The target is a glycolipid-binding protein from Actinomycetes, or possibly one domain of it. The site is an arginine-rich stretch of β-strands with adjoining loops, approached here by a 65-residue minibinder.

Target sequence: MPSPIEHSAAWSRTDVLQGLGLGALLPEPGGYRLEAGEAVAEGAEHHFTRFSVRTDLAWATREVRVEVLSARGPRTLLLSMRGGHWTGTDGQPLPELVGCLDADVAATPLTNTLPIRRLGLRPGEYRDIAVAWIDIPSLRVRRVRQRYTRHPAEDGLERYTYRDPLHGEYLLTVDGDGLVVDYERFARRIAGDAPDTRRKHAERDNWTGTSTASTRERT

Starting binder: MLRLSDFTDEELDAIARAFDRELRRENGLPDDDDDDWPDDEDIPSILDPDTPEAMRRYLRRLRRR

This is the structural model for those sequences.
Amino acid sequence: MPSPIEHSAAWSRTDVLQGLGLGALLPEPGGYRLEAGEAVAEGAEHHFTRFSVRTDLAWATREVRVEVLSARGPRTLLLSMRGGHWTGTDGQPLPELVGCLDADVAATPLTNTLPIRRLGLRPGEYRDIAVAWIDIPSLRVRRVRQRYTRHPAEDGLERYTYRDPLHGEYLLTVDGDGLVVDYERFARRIAGDAPDTRRKHAERDNWTGTSTASTRERT
Amino acid sequence: MLRLSDFTDEELDAIARAFDRELRRENGLPDDDDDDWPDDEDIPSILDPDTPEAMRRYLRRLRRR
């Protein structure tokens, strides 16, 4: 089996005063799992969000767990999807979400990978979808329509236009693993794409380069 | 930054209907004329490159009504 974190990213938020997130995409025998955490500080608002999403092999969302910690203490949201029907934290039906195949956790751009992988758009194609949108930090859930449009790749990155009803249109650039690199006016992949060399057997040579790889520590 | 919690359900319904109408128009579909909602010409277009600011102005106007 591959190393536990083979596809991961970190992002800084560009739409709040301070926001930092981490995300990982983990293959599993029956599908995929997304794991993320994000801390946000904006004025008097401070919160931390941890979430996981599990999918089937076709990238359809099956389970979502979201935990938010704020001044009001911890809160948790659970969603499940079976046969096109969603249920909430206490098993209550959520009929307003019928037809949604993706969860969209409004924190890191990690969950944008879900429709990108599920839809398999070719350049020039677009699709209108409905997602189970999960508002952060409120944990309000609502069906939201979105459009994804794929454009020709540039500089080795996939390119998409994404639209939603509150914010209009955004350009996304995406790496070969389906993880967002830049999400216009929302989040940017943290530069320094090199893996952490304190891990063993990294394929990169920055461990063997005595001068270039350790400048991150600054001293 | 705009969040779902910034809006009432009625406001989100109006915004969602406006968005759906724009998508239908771009898809070449006829308008679905359900006039249950008030005049929605004040809702910002999804084609406006500065939609977040326009949406904030729209929300402020709704709160003054």

All structures and changes in binding are computed predictions, and none has been checked by experiment. In the starting model, the binder's N-terminal loop lies against target Trp133, Asp135 and Arg140, and its first helix runs past target Arg142 and Pro165 toward Arg147. Each step mutates the baseline, the best design so far, and is compared with it.

In step 1, the N27D+P38A+L62A variant is predicted to bind better and becomes the baseline. Binder Asn27, in the first helix, hydrogen-bonds to target Tyr126, Asp128 and Arg147. Aspartate keeps the Tyr126 bond and forms a salt bridge with Arg147, which may outweigh the like charge of nearby Asp128. Binder positions 38 and 62 make no lasting contact, while binder Thr51 and Pro52 lose theirs around target His167. N27D is the likeliest contributor, but is not isolated.

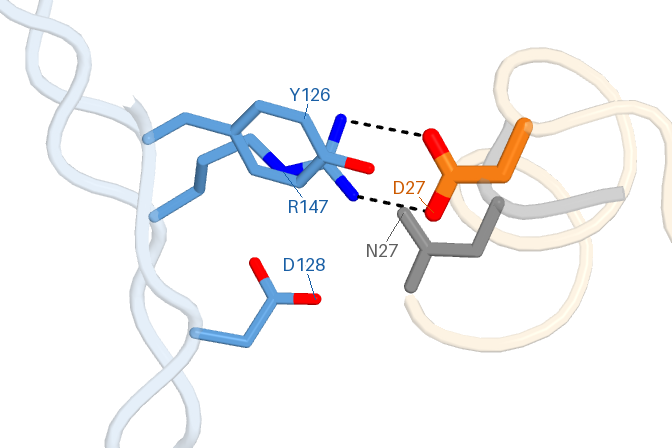
N27D beside target Tyr126, Asp128 and Arg147, with the old side chain gray, the new one orange and target residues blue. These views use one predicted model apiece and draw its polar contacts as dashes; the text counts only contacts that most of the models share.

Step 2, L4Q+I15L+F19H, gives a large predicted loss in affinity. In the baseline, binder Leu4 rests against target Trp133, Asp135, Arg140 and Arg142, while binder Ile15 and Phe19 cover target Pro165 and its neighbors. The variant cannot be placed reliably, perhaps because two hydrophobic contact residues become more polar.

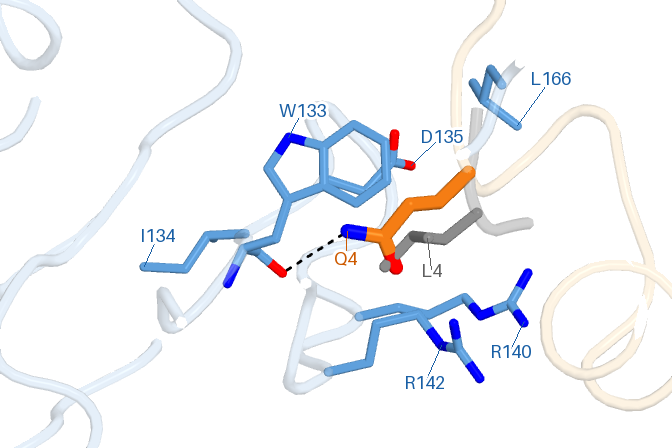
L4Q among target Trp133, Asp135, Arg140, Arg142 and Leu166.

In step 3, R3V+D20E+L23Y sharply decreases the computed affinity. Valine cannot form the salt bridge from binder Arg3 to target Glu45. In the first helix, D20E lengthens the partner of target Arg145, and L23Y adds bulk beside target Arg147. No dependable binding mode emerges to distinguish these effects.

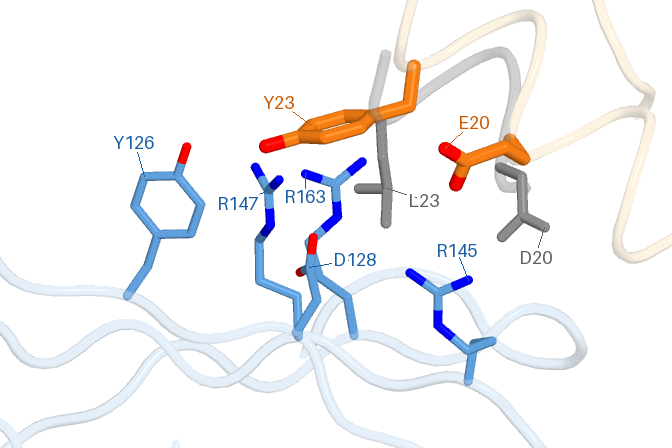
L23Y and D20E, overlaid on the baseline pose, near target Asp128, Arg145 and Arg147.

With R3T+D9S+D27N in place in step 4, the binder is expected to fall far short of the baseline. The mutations remove the charges that pair with target Glu45, Arg140 and Arg147, respectively, and the binder's position becomes uncertain. Since the starting design tolerates Asn27, that reversion probably does not explain the whole loss.

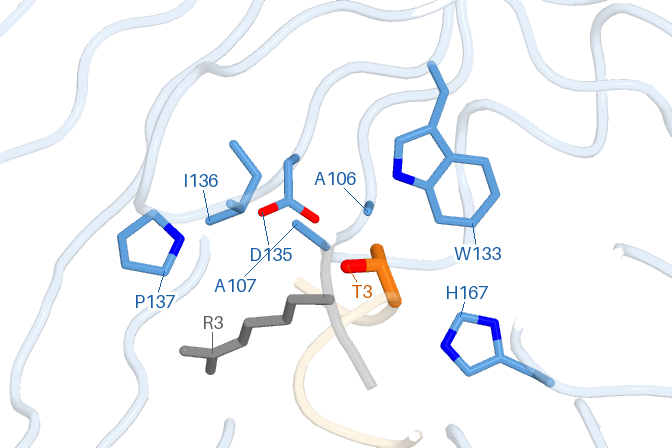
R3T, overlaid on the baseline pose, near target Asp135, Ile136 and Pro137.

The I15Y+E22Q+D27Q variant of step 5 is predicted to be much less able to bind, and has no well-defined placement. Tyrosine may crowd target Pro165 and Leu166, where binder Ile15 fits. Glutamine at binder position 27 forfeits the salt bridge to target Arg147, whereas binder Glu22 only grazes target Arg163 in the baseline.

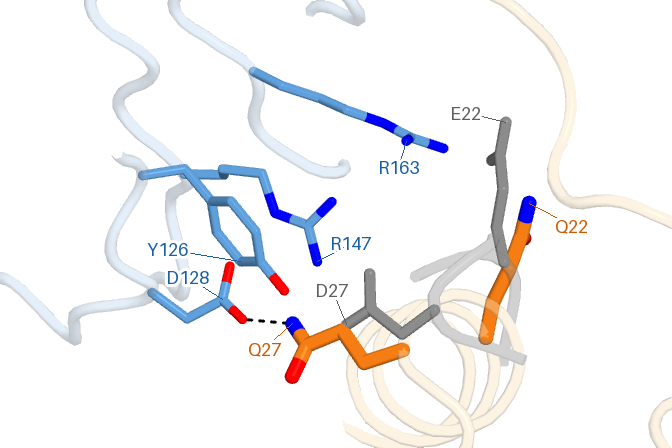
D27Q and E22Q with target Tyr126, Asp128, Arg147 and Arg163.

For step 6, L2P+D27S+I46P, the prediction is a loss in affinity. Binder Pro2 preserves a backbone hydrogen bond to target His167. Serine at position 27 hydrogen-bonds to target Tyr126 and Arg147 but supplies no charge, and binder loop position 46 no longer touches target Gly168. Binder Arg3 also loses target Ile136 and Pro137, and new packing on target His167 and Leu166 apparently does not compensate.

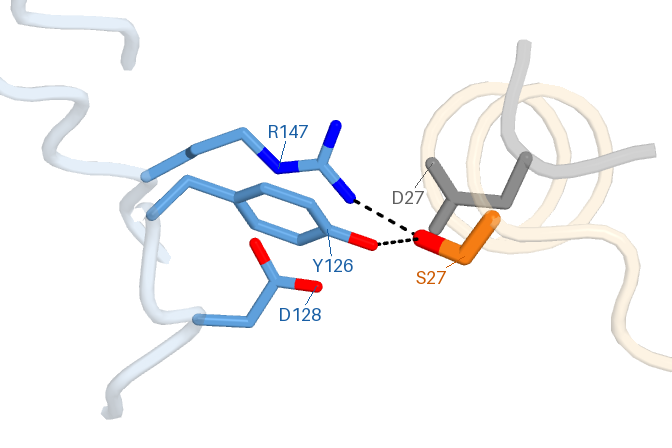
D27S beside target Tyr126, Asp128 and Arg147.

In step 7, L2P+D27S+I46Q likewise lowers the modelled affinity. The salt bridge to target Arg147 and the contact with target Gly168 again disappear, although the backbone of binder Leu23 gains a hydrogen bond to that arginine. The similar result with glutamine suggests that the previous loss is not peculiar to proline at position 46.

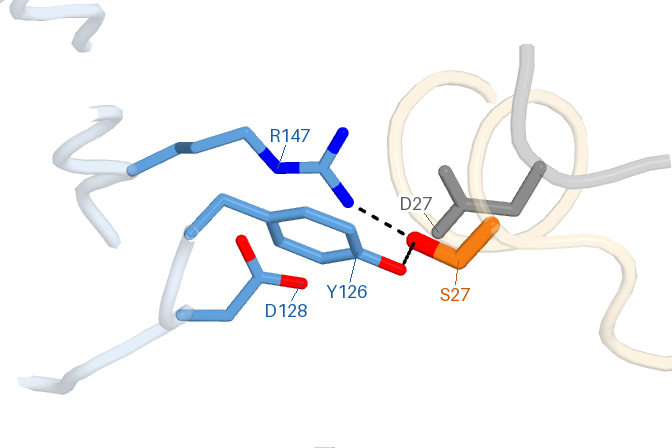
D27S in the step 7 variant, with target Tyr126, Asp128 and Arg147.

With R3I+F7Y+E26W in step 8, the binder is predicted to underperform the baseline by a wide margin. Binder Arg3 and Glu26, which pair with target Glu45 and Arg163, give way to hydrophobic residues, and binder Phe7 gains a hydroxyl on the ring that touches target Leu166. The lost charge pairs are a plausible cause, but the modelled complex is too uncertain to tell.

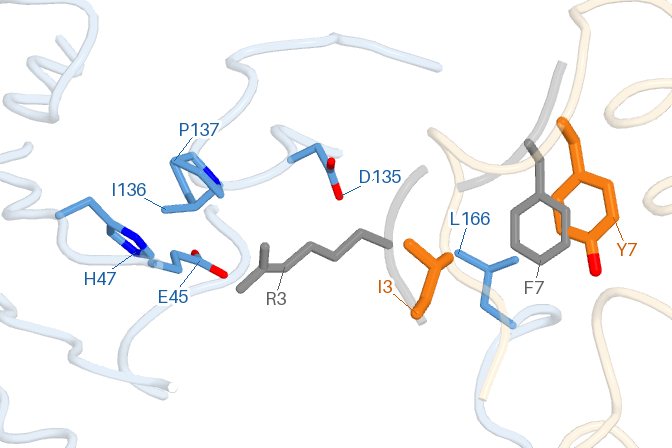
R3I and F7Y, overlaid on the baseline pose, near target Glu45, Pro137 and Leu166.

In step 9, S5M+L12M+F19L is expected to leave the binder far less able to bind. In the baseline, the backbone of binder Ser5 bonds to target Asp135, and binder Leu12 lies along target Arg142. Binder Phe19 spans target Arg145, Gln146 and Arg163 through Pro165, a surface that leucine may be too small to cover. Without a reliable pose, this remains conjecture.

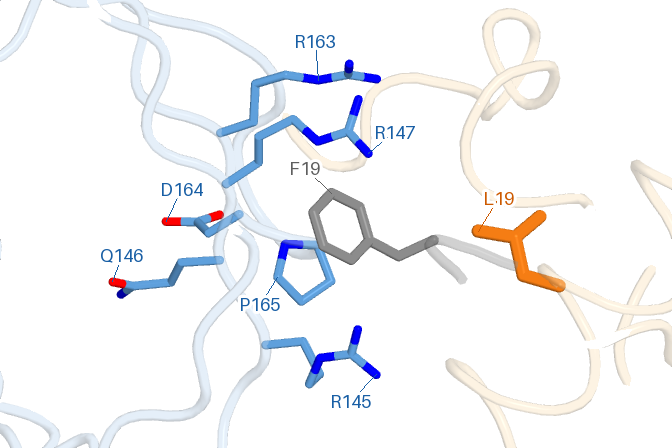
F19L, overlaid on the baseline pose, near target Arg145, Arg163 and Pro165.

Step 10, F19W+D31P+P49Y, yields a predicted gain in affinity, and all three mutations enter the baseline. Binder Trp19 retains most of the phenylalanine's packing and adds a hydrogen bond to the backbone of target Arg145, which an indole NH can donate and a phenyl ring cannot. Elsewhere, binder Leu2 and Leu4 engage target Leu166 and binder Leu47 reaches target Arg163, while binder Leu2 releases target His167 and binder Arg3 releases target Ile136 and Pro137. Binder loop positions 31 and 49 make no persistent contact, so F19W is the most direct explanation, though they could contribute indirectly.

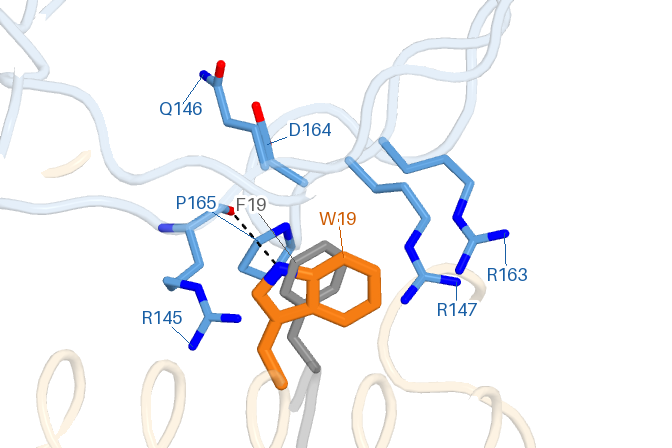
F19W with target Arg145, Arg163, Asp164 and Pro165.

In step 11, R3T+L12W+L47Q decreases the predicted affinity. Binder Trp12 extends from target Arg142 to Val144, Pro165 and Leu166, and binder Gln47 hydrogen-bonds to target Arg163, Asp164 and Gly168. Binder position 3 makes only glancing contact before and after. These contacts do not account for the decline. The cost may lie at the binder's N-terminus, which loses backbone bonds to target Leu166 and Asp135 and its contact with target Phe186.

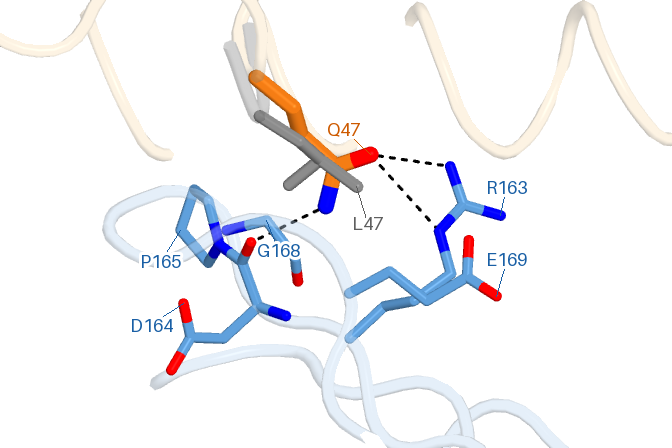
L47Q with target Arg163, Asp164 and Gly168.

With A16M alone in step 12, the binder is predicted to outbind the baseline, and the mutation is kept. Binder Ala16, in the first helix, has no stable contact, whereas methionine reaches target Val144 and Pro165. The flexible, nonpolar side chain probably fills unused space without disturbing neighboring contacts.

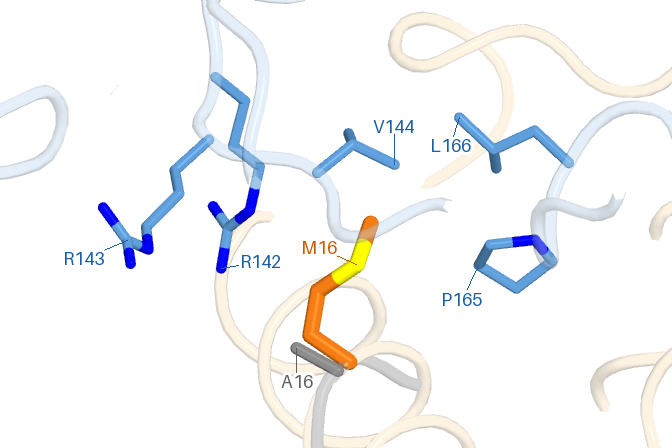
A16M near target Arg142, Val144 and Pro165.

The L4I+I43L+D48E variant of step 13 is modelled as less able to bind. Binder Ile4 keeps most of the leucine's contacts but loses target Val141, and the backbones of binder residues 4 and 5 both let go of target Asp135. Binder loop positions 43 and 48 have no steady role at the interface. Branching close to the backbone may therefore suit position 4 poorly, although L4I is not tested alone.

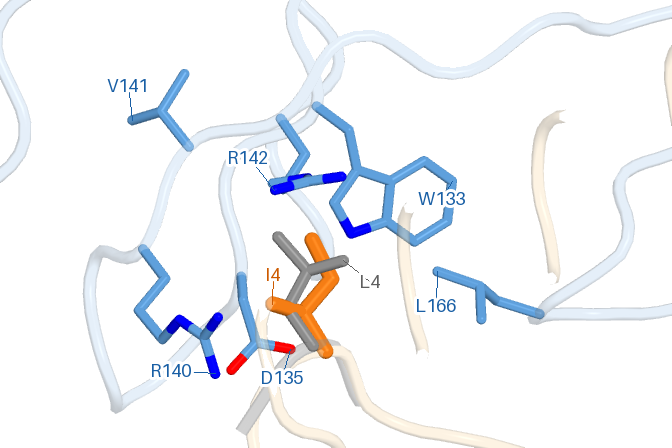
L4I among target Trp133, Asp135, Val141 and Arg142.

For step 14, D27S, the computed result is a large loss in affinity. Serine keeps only a hydrogen bond to target Arg147, giving up the salt bridge and the contacts with target Tyr126. The binder's distant N-terminus also loses contacts with target Phe186, Leu166 and Glu45. This single mutation suggests that the carboxylate helps seat the whole binder, and that its removal contributes to the losses in steps 6 and 7.

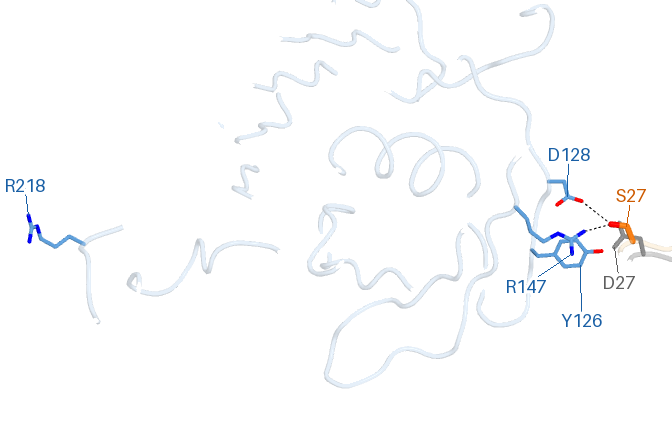
D27S as a single mutation, near target Tyr126, Asp128 and Arg147.

In step 15, D9W greatly reduces the expected affinity. Binder Asp9, early in the first helix, forms salt bridges with target Arg140 and Arg142. Tryptophan replaces that charge with bulk, which probably explains why no convincing complex is obtained.

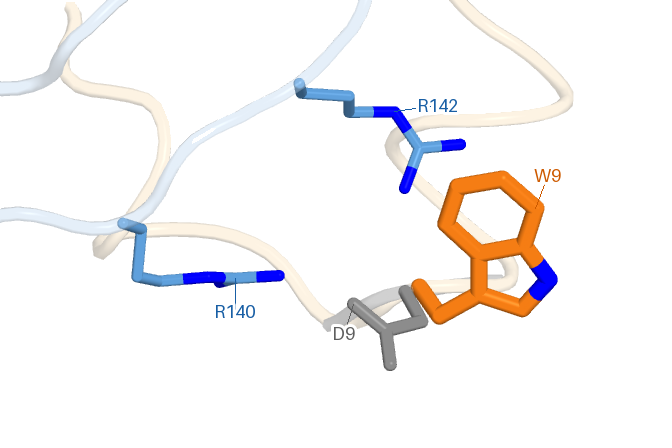
D9W, overlaid on the baseline pose, beside target Arg140 and Arg142.

The best design is that of step 12, carrying A16M+F19W+N27D+D31P+P38A+P49Y+L62A. It is predicted to bind far better than the starting binder, with a confidently modelled interface.

Final binder: MLRLSDFTDEELDAIMRAWDRELRREDGLPPDDDDDWADDEDIPSILDYDTPEAMRRYLRRARRR

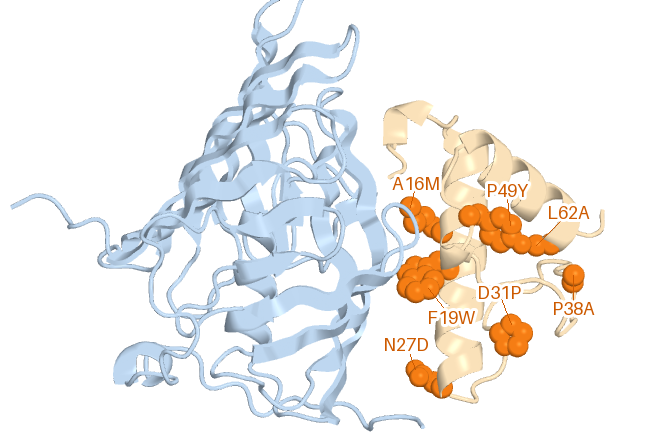
The final complex, with the target pale blue, the binder pale orange and side chains that differ from the start as orange spheres.

Against this target, the predictions favor a helix that presents acidic side chains to the arginines. Binder Asp9 pairs with target Arg140 and Arg142, and binder Asp27 with target Arg147, and single mutations support both. Binder Asp13, Asp20 and Glu26 extend the pattern, and binder Arg3 meets target Glu45, although none of these is tested alone. Between the charges, the models favor fitted hydrophobic residues: methionine at binder position 16 against target Val144 and Pro165, probably tryptophan at 19 for its broad ring and hydrogen bond, and probably leucine at 4 beside target Trp133. They disfavor removing the charge at binder position 9 or 27 and, less certainly, smaller or more polar residues at 19, polar or β-branched residues at 4, and new contacts that come at the expense of the N-terminal loop's backbone bonds to target Asp135 and Leu166.